The target is a polymerase nucleotidyl transferase domain-containing protein from Flexistipes.

Target sequence: MAAVKKGHTKKQMLEYLRELKPELKRLYGINEIAVFGSFVRDNEPEYNDIDIIIIDMDRKNGFLIAKAKRYLMEKLNTDVDIGFYSAMNPYIKKNIREDIIHV

Starting minibinder sequence: MMTYKESFKKYSKGLSKEDAKDMKLFLEMIEKAISKMSKKEKKALEKWFQFFHLMYVKGYSEEEIEKYLGIPYEEVEDILNKIYEKARNQ

Here is the predicted structure of the unmutated complex.
């Protein structure tokens, strides 16, 4: 019977995510990512998930994204949503620039 | 009838536990778009199942599979990536 780990603060999660970058690059070809959404809003101390934007990936591959999603969910012990920055419509891109944190 | 479920059952045979979880997760990520897929998109998903199986169960390289199936994997990936983004934007 495994103990359920309590979540890190947002700052701790961001630091941990930054520590995972070399593995994301090595295993999945994911070179640059950012976080956004409720995770980055300062007035919300808790989070149920992490919204991740892939800024740069060697080769777009839905299966590699699924592998990365599961890897991150296991490492971070939280739900993870992943999308491509390049696939966002221009209106969302413009509005989100002020509300993303590069990892 | 949902043919992608039959394809999953067929092509996940022999996968490691981890690879089967990853295949299943990908299908869940595109689920909302599956019922609306075109014939071209359905063919691409079937080719992806074949690529996945040949690569992760049979151990063939991407190049070998492309030769066998007569289609660049990048072409399959491009179509599936668009399906994935449709499912996200619903």
């Amino acid at each position: 019977m495994a103990a359920v780990k309590k979540g890190h603060t947002k700052k701790q999660m961001l630091e941990y995510l930054r520590e995972l970058k070399p593995e994301l690059k090595r295993l999945y070809g994911i070179n640059e990512i950012a976080v956004f959404g409720s995770f980055v809003r300062d007035n919300e101390p808790e989070y149920n998930d992490i919204d991740i934007i892939i800024i740069d990936m060697d080769r777009k591959n839905g299966f590699l994204i699924a592998k990365a999603k599961r890897y991150l969910m296991e490492k971070l012990n939280t739900d993870v949503d992943i999308g491509f920055y390049s696939a966002m419509n221009p209106y969302i891109k413009k509005n989100i620039r002020e509300d993303i944190i590069h990892v | 009838m949902m043919t992608y479920k039959e394809s999953f059952k067929k092509y996940s045979k022999g996968l490691s536990k981890e690879d089967a979880k990853d295949m299943k997760l990908f299908l869940e990520m595109i689920e909302k778009a599956i019922s609306k897929m075109s014939k071209k998109e359905k063919k691409a998903l079937e080719k992806w199942f074949q690529f996945f199986h040949l690569m992760y169960v049979k151990g063939y390289s991407e190049e070998e599979i492309e030769k066998y199936l007569g289609i660049p994997y990048e072409e399959v990936e491009d179509i599936l990536n668009k399906i994935y983004e449709k499912a996200r934007n619903q």

All structures and effects described here are computed predictions, and none has been checked by experiment.

The first mutant carries the binder substitutions K21D and E85Y, and is predicted to be a worse binder than the running best, the starting design. In helix 2, D21 replaces a lysine lying against the target's like-charged R70 and forms a backbone hydrogen bond with that arginine. In helix 5, Y85 extends beyond the glutamate's contact with target A87 to reach M88 and the backbone of G83 and F84. Binder R88 loses touch with G83, but the contacts do not clearly explain the decline.

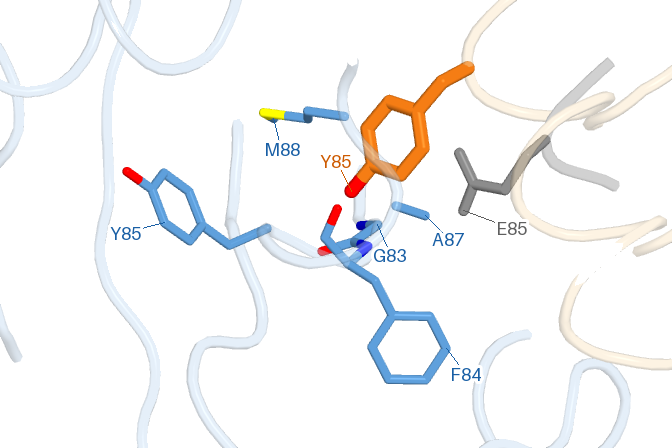
E85Y near target G83, F84, A87 and M88, with the old side chain gray, the new one orange and target residues blue. Here and below, any dashes link polar atoms that lie close in one sampled model; the description keeps to bonds found in a majority of the models.

The E18D, E31K mutant is, by prediction, about level with the running best in binding. The shorter D18 keeps the salt bridge to target R70, nestles against it and adds a backbone hydrogen bond. Position 31 has no lasting contact with the target in either form, and binder Y73 leaves target R59. Neither substitution is kept.

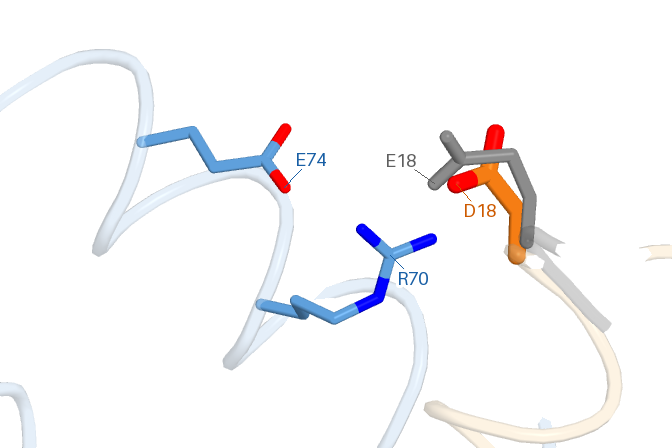
E18D beside target R70 and E74.

Modeled next are E18G, D19Q and Y56I, which together appear to impair binding severely. No reliable complex emerges. Binder E18 and D19 had paired with target R70 and K67, while Y56 in helix 3 lay against target F63. Removing the charges and shrinking the ring could each contribute.

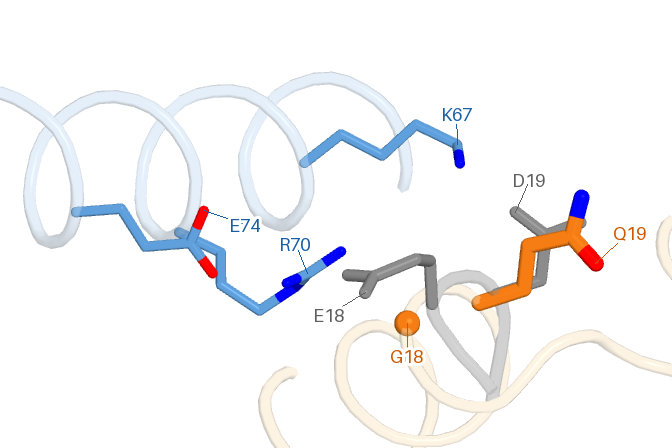
D19Q and E18G overlaid on the earlier pose, near target K67 and R70.

Put simply, D22E with R88H is expected to make the binder stick far less tightly, and its placement becomes uncertain. Binder D22 had touched target F63 and bridged to K67 and R70, while binder R88 had paired with D81 on a target strand. Glutamate keeps the charge but carries it farther out, and histidine is shorter than arginine and mostly neutral, so either may disrupt the pairing.

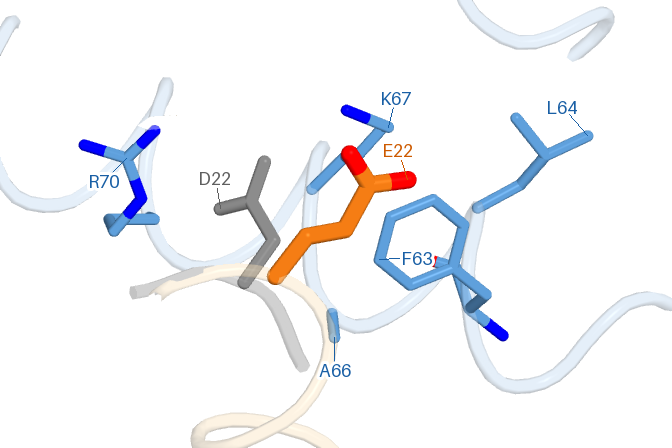
D22E overlaid on the earlier pose, among target F63, K67 and R70.

The E18Q, K21E, L25M mutant is computed to be a poorer binder than the running best. Neutral Q18 gives up the salt bridge to target R70, E21 makes a backbone hydrogen bond with that arginine, and M25 covers target A66, K69 and R70 as leucine did. The lost bridge is a plausible cause, although this mutant also shares an acidic position 21 with the first.

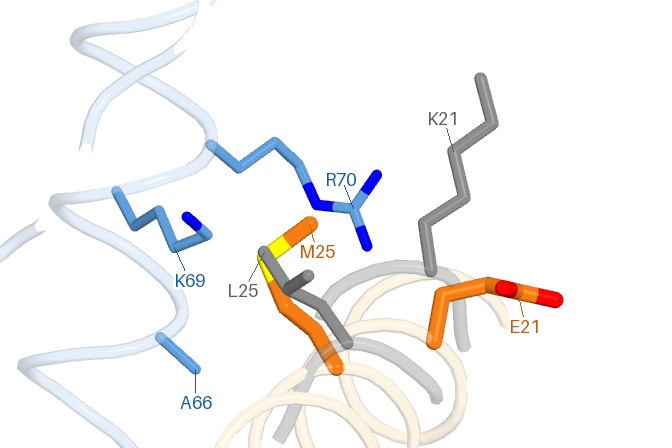
L25M and K21E facing target A66, K69 and R70.

With E77Y and N81H in helix 5, predicted binding is much the same as for the running best. Y77 stays against target N61 and adds a hydrogen bond to it. H81 retains the asparagine's contact with target K60 and also reaches F84. These additions bring no evident benefit, and the starting design stays.

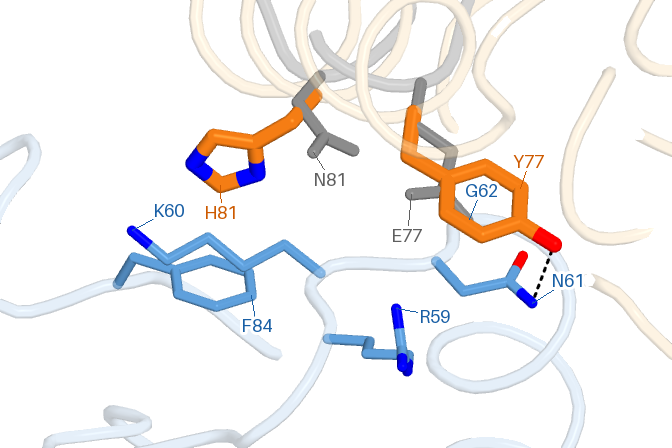
N81H and E77Y near target K60, N61 and F84.

Modeling E18D with N81I suggests greatly enhanced binding. D18 again holds target R70 through a salt bridge and a backbone hydrogen bond, while I81 lies against target K60 and, unlike asparagine, F84. Since E18D brought no net gain alongside E31K, isoleucine is the likelier source, though it is not tested alone. Histidine also reached F84, so what matters may be a nonpolar side chain that fits the ring and the lysine's hydrocarbon stem. This mutant becomes the running best.

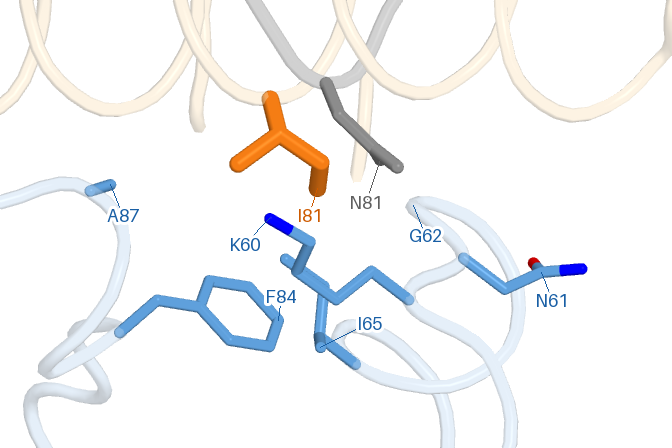
N81I beside target K60 and F84.

D18F and Y56F are predicted to loosen the binder's hold drastically, leaving no trustworthy pose. F18 cannot reproduce the aspartate's salt bridge to target R70. F56 keeps the ring that met target F63 and lacks only the hydroxyl, which makes position 18 the stronger suspect.

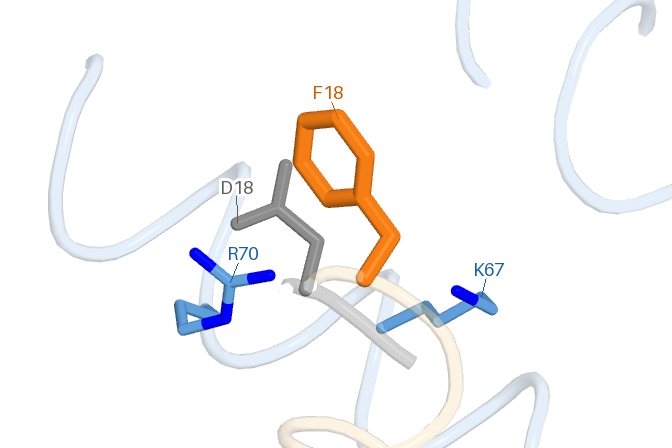
D18F overlaid on the earlier pose, near target K67 and R70.

The D22Q, F52L mutant is predicted to be a far worse binder than the running best and cannot be placed with confidence. Glutamine removes the charge that tied binder position 22 to target K67 and R70. Leucine offers target F63 a smaller, though still hydrophobic, partner in helix 3. Their effects cannot be separated here.

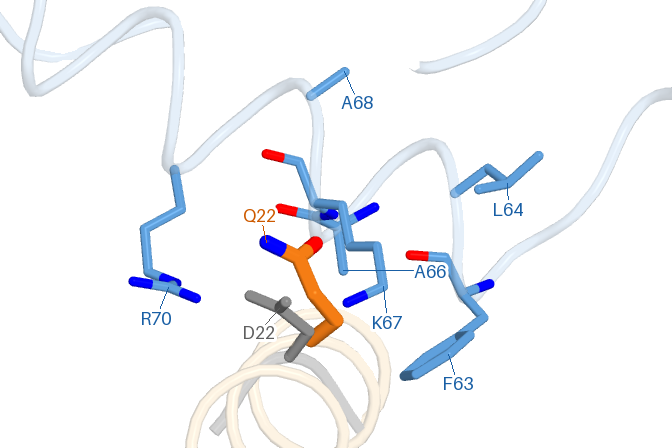
D22Q overlaid on the earlier pose, near target F63, K67 and R70.

Carrying D18W, D19Y and W48I, the binder is computed to be much weaker than the running best, with no dependable binding mode. Bulky aromatics replace the aspartates that paired with target R70 and K67, and isoleucine replaces a broad ring beside target F63. Both charge matching and hydrophobic cover probably suffer.

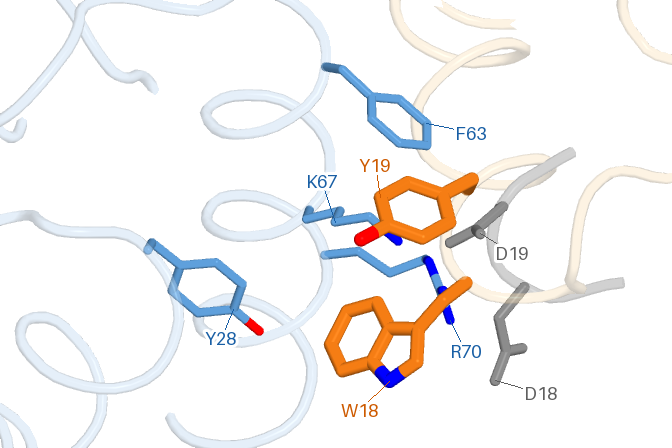
D18W and D19Y overlaid on the earlier pose, near target F63, K67 and R70.

When I81N and K82E are modeled, binding appears to fall sharply. The restored asparagine still touches target K60 but no longer reaches F84. Binder position 82 has no persistent target contact as either lysine or glutamate. This supports the inferred value of I81, although an indirect effect of the charge reversal remains possible.

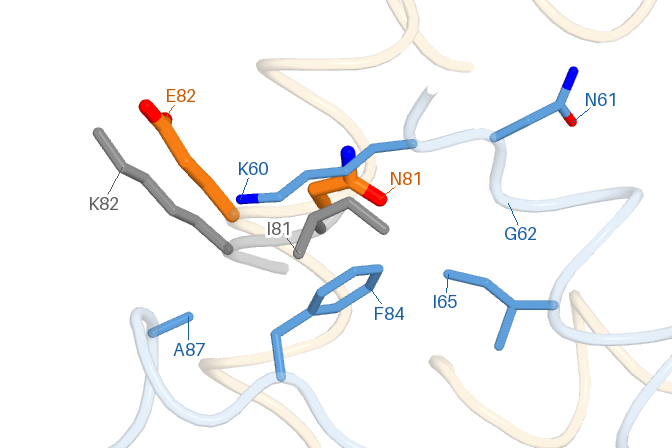
I81N and K82E, with target K60 and F84 nearby.

D22I with E77D is expected to make the binder cling much less tightly, and no convincing complex forms. Isoleucine cannot replace the salt bridges from binder D22 to target K67 and R70. In the running best, binder E77 rests against target N61 and hydrogen-bonds to the backbone of G62, which a shorter aspartate may struggle to reach.

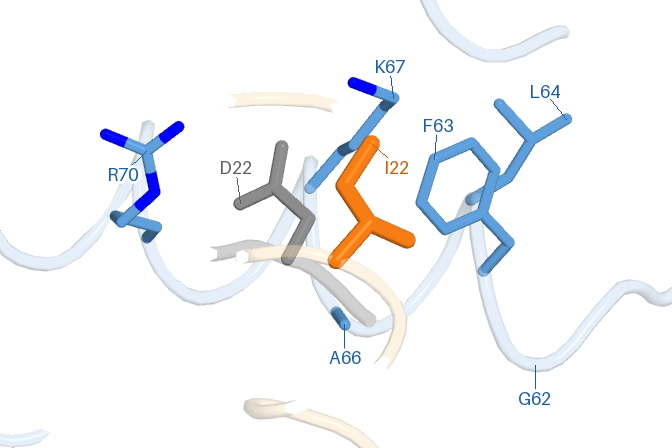
D22I overlaid on the earlier pose, among target F63, K67 and R70.

The E62N, E77K mutant is a far poorer binder than the running best in the prediction, which settles on no reliable pose. N62 removes the helix 4 charge that paired with target R59. K77 brings a positive charge to the glutamate's place by target N61 and G62. Both make the binder less acidic opposite a loop bearing R59 and K60, a likely mismatch.

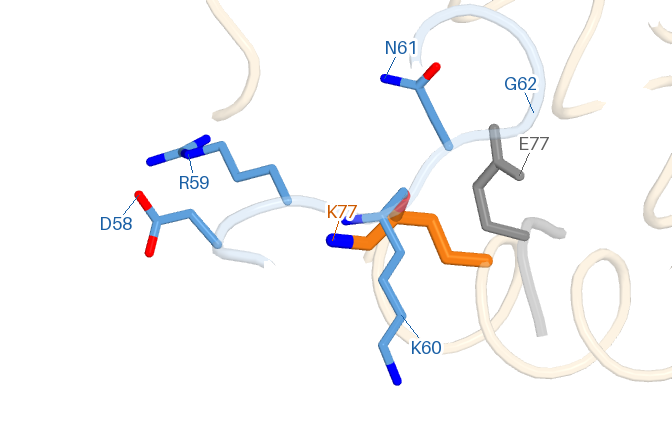
E77K beside the target stretch from D58 to G62.

The D18Y, E77Q, I81S mutant is predicted to bind far more weakly than the running best, and its position is unresolved. It removes the charge facing target R70, neutralizes the glutamate by target N61 and G62, and leaves a small polar serine where isoleucine met target K60 and F84. Any of these could be responsible.

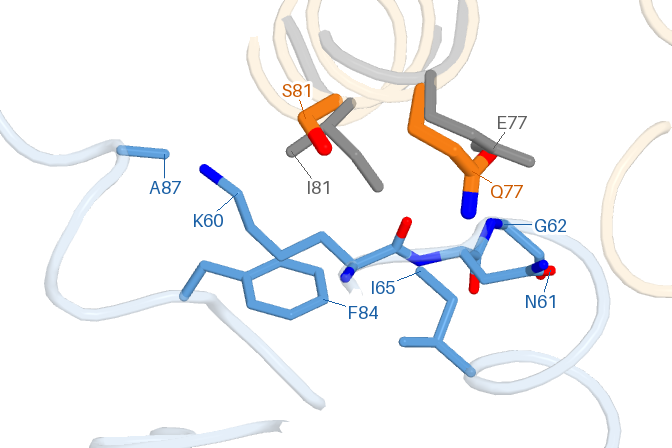
E77Q and I81S overlaid on the earlier pose, near target K60, N61, G62 and F84.

In the model, D19L, F52S and Y84E together appear to damage binding heavily, with no credible arrangement of the two proteins. L19 cannot form a salt bridge with target K67, and S52 offers little surface to target F63. Binder Y84 had lain against target I82 and hydrogen-bonded to its backbone, a dual role that glutamate seems ill suited to fill.

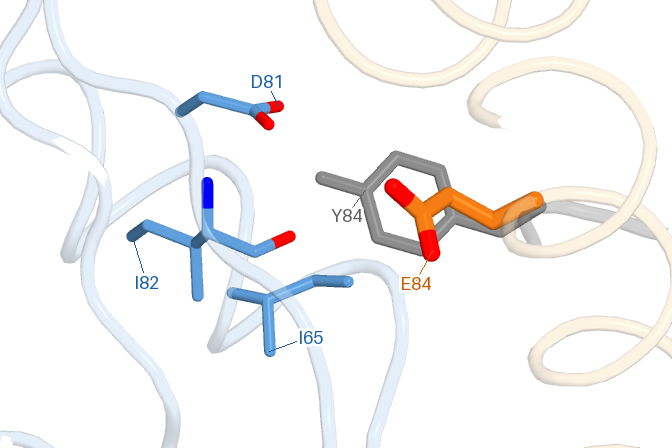
Y84E overlaid on the earlier pose, near target I65, D81 and I82.

F26Y plus F52R is predicted to weaken the binder's grip greatly, leaving the pose in doubt. Binder F26 had sat over target G62, where an added hydroxyl may lack room or a partner. Arginine puts a charge into the hydrophobic group around target F63, which is probably costly too.

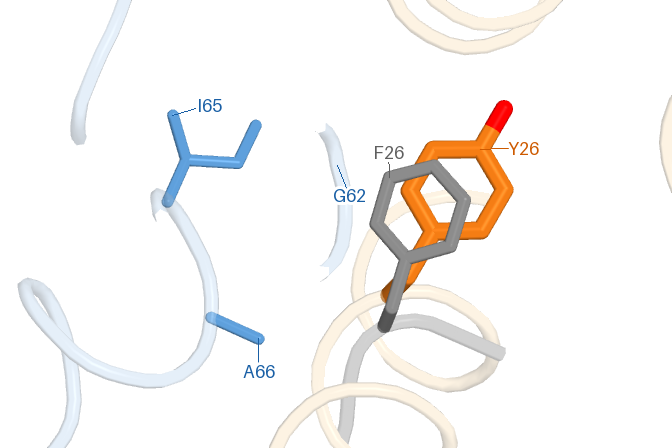
F26Y overlaid on the earlier pose, facing target G62, I65 and A66.

The F26L, K36S mutant is computed to be a better binder than the running best. L26 keeps a nonpolar contact with target G62, while loop position 36 has no regular target contact before or after. Binder L25 loses its contact with target A66, so the contacts leave the gain unexplained. Both substitutions are carried forward.

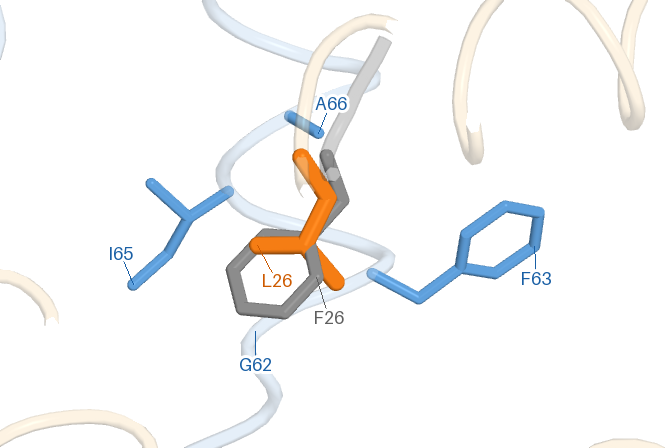
F26L near target G62, F63, I65 and A66.

With L26F, L27I and F52I, the binder is predicted to be stronger than the running best. The restored F26 covers target G62, I52 takes over the contact with target F63, and position 27 remains without a stable target contact. Binder D18, L25 and I81 gain packing against target R70, A66 and K60, respectively, while binder D78 loses a salt bridge to K60. The helices may seat better, but no single substitution can be credited. All are kept.

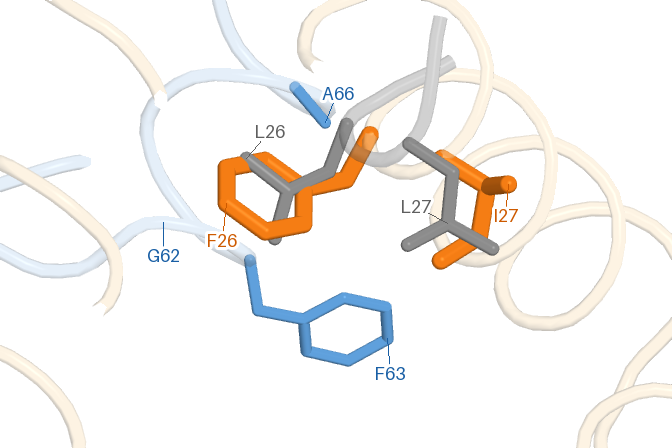
L26F and L27I, with target G62, F63 and A66 nearby.

This last mutant is the best overall. It differs from the start by E18D, L27I, K36S, F52I and N81I, has a confidently modeled interface, and is predicted to bind far better.

Final sequence: MMTYKESFKKYSKGLSKDDAKDMKLFIEMIEKAISSMSKKEKKALEKWFQFIHLMYVKGYSEEEIEKYLGIPYEEVEDILIKIYEKARNQ

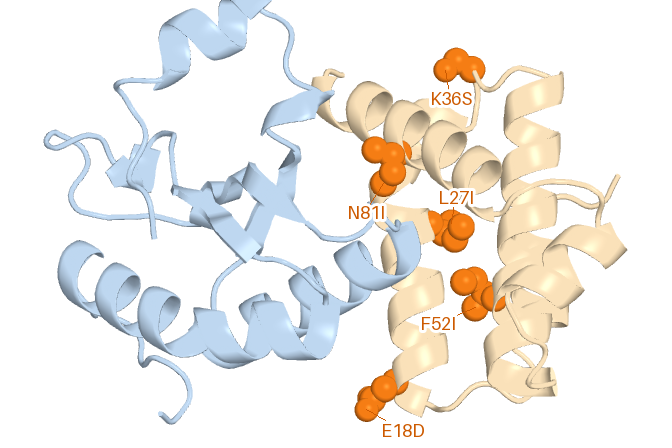
The final complex, with the target pale blue, the binder pale orange and side chains that differ from the start as orange spheres.

For this target, the predictions favor acidic side chains facing its positive charges: binder D18, D19 and D22 opposite K67 and R70, and E62 opposite R59. They also favor hydrophobic cover for the target's helix, with binder W48, I52 and Y56 around F63, F26 over G62, and L25 and M29 along A66 and K69. Positions 26 and 52 need not be aromatic, since leucine and isoleucine, respectively, appear in improved mutants.

In binder helix 5, the preferred residues are E77 by target N61 and G62, nonpolar I81 against K60 and F84, Y84 and E85 bonding to the target's strand backbone, and R88 pairing with target D81.

The predictions argue against removing the charge at binder positions 18, 19 or 22, lengthening D22, placing polar or charged residues at 52 or small polar ones at 81, and making 21 acidic or 77 positive. Every mutant combines substitutions, so these preferences are inferences, and extra contacts alone do not ensure better predicted binding.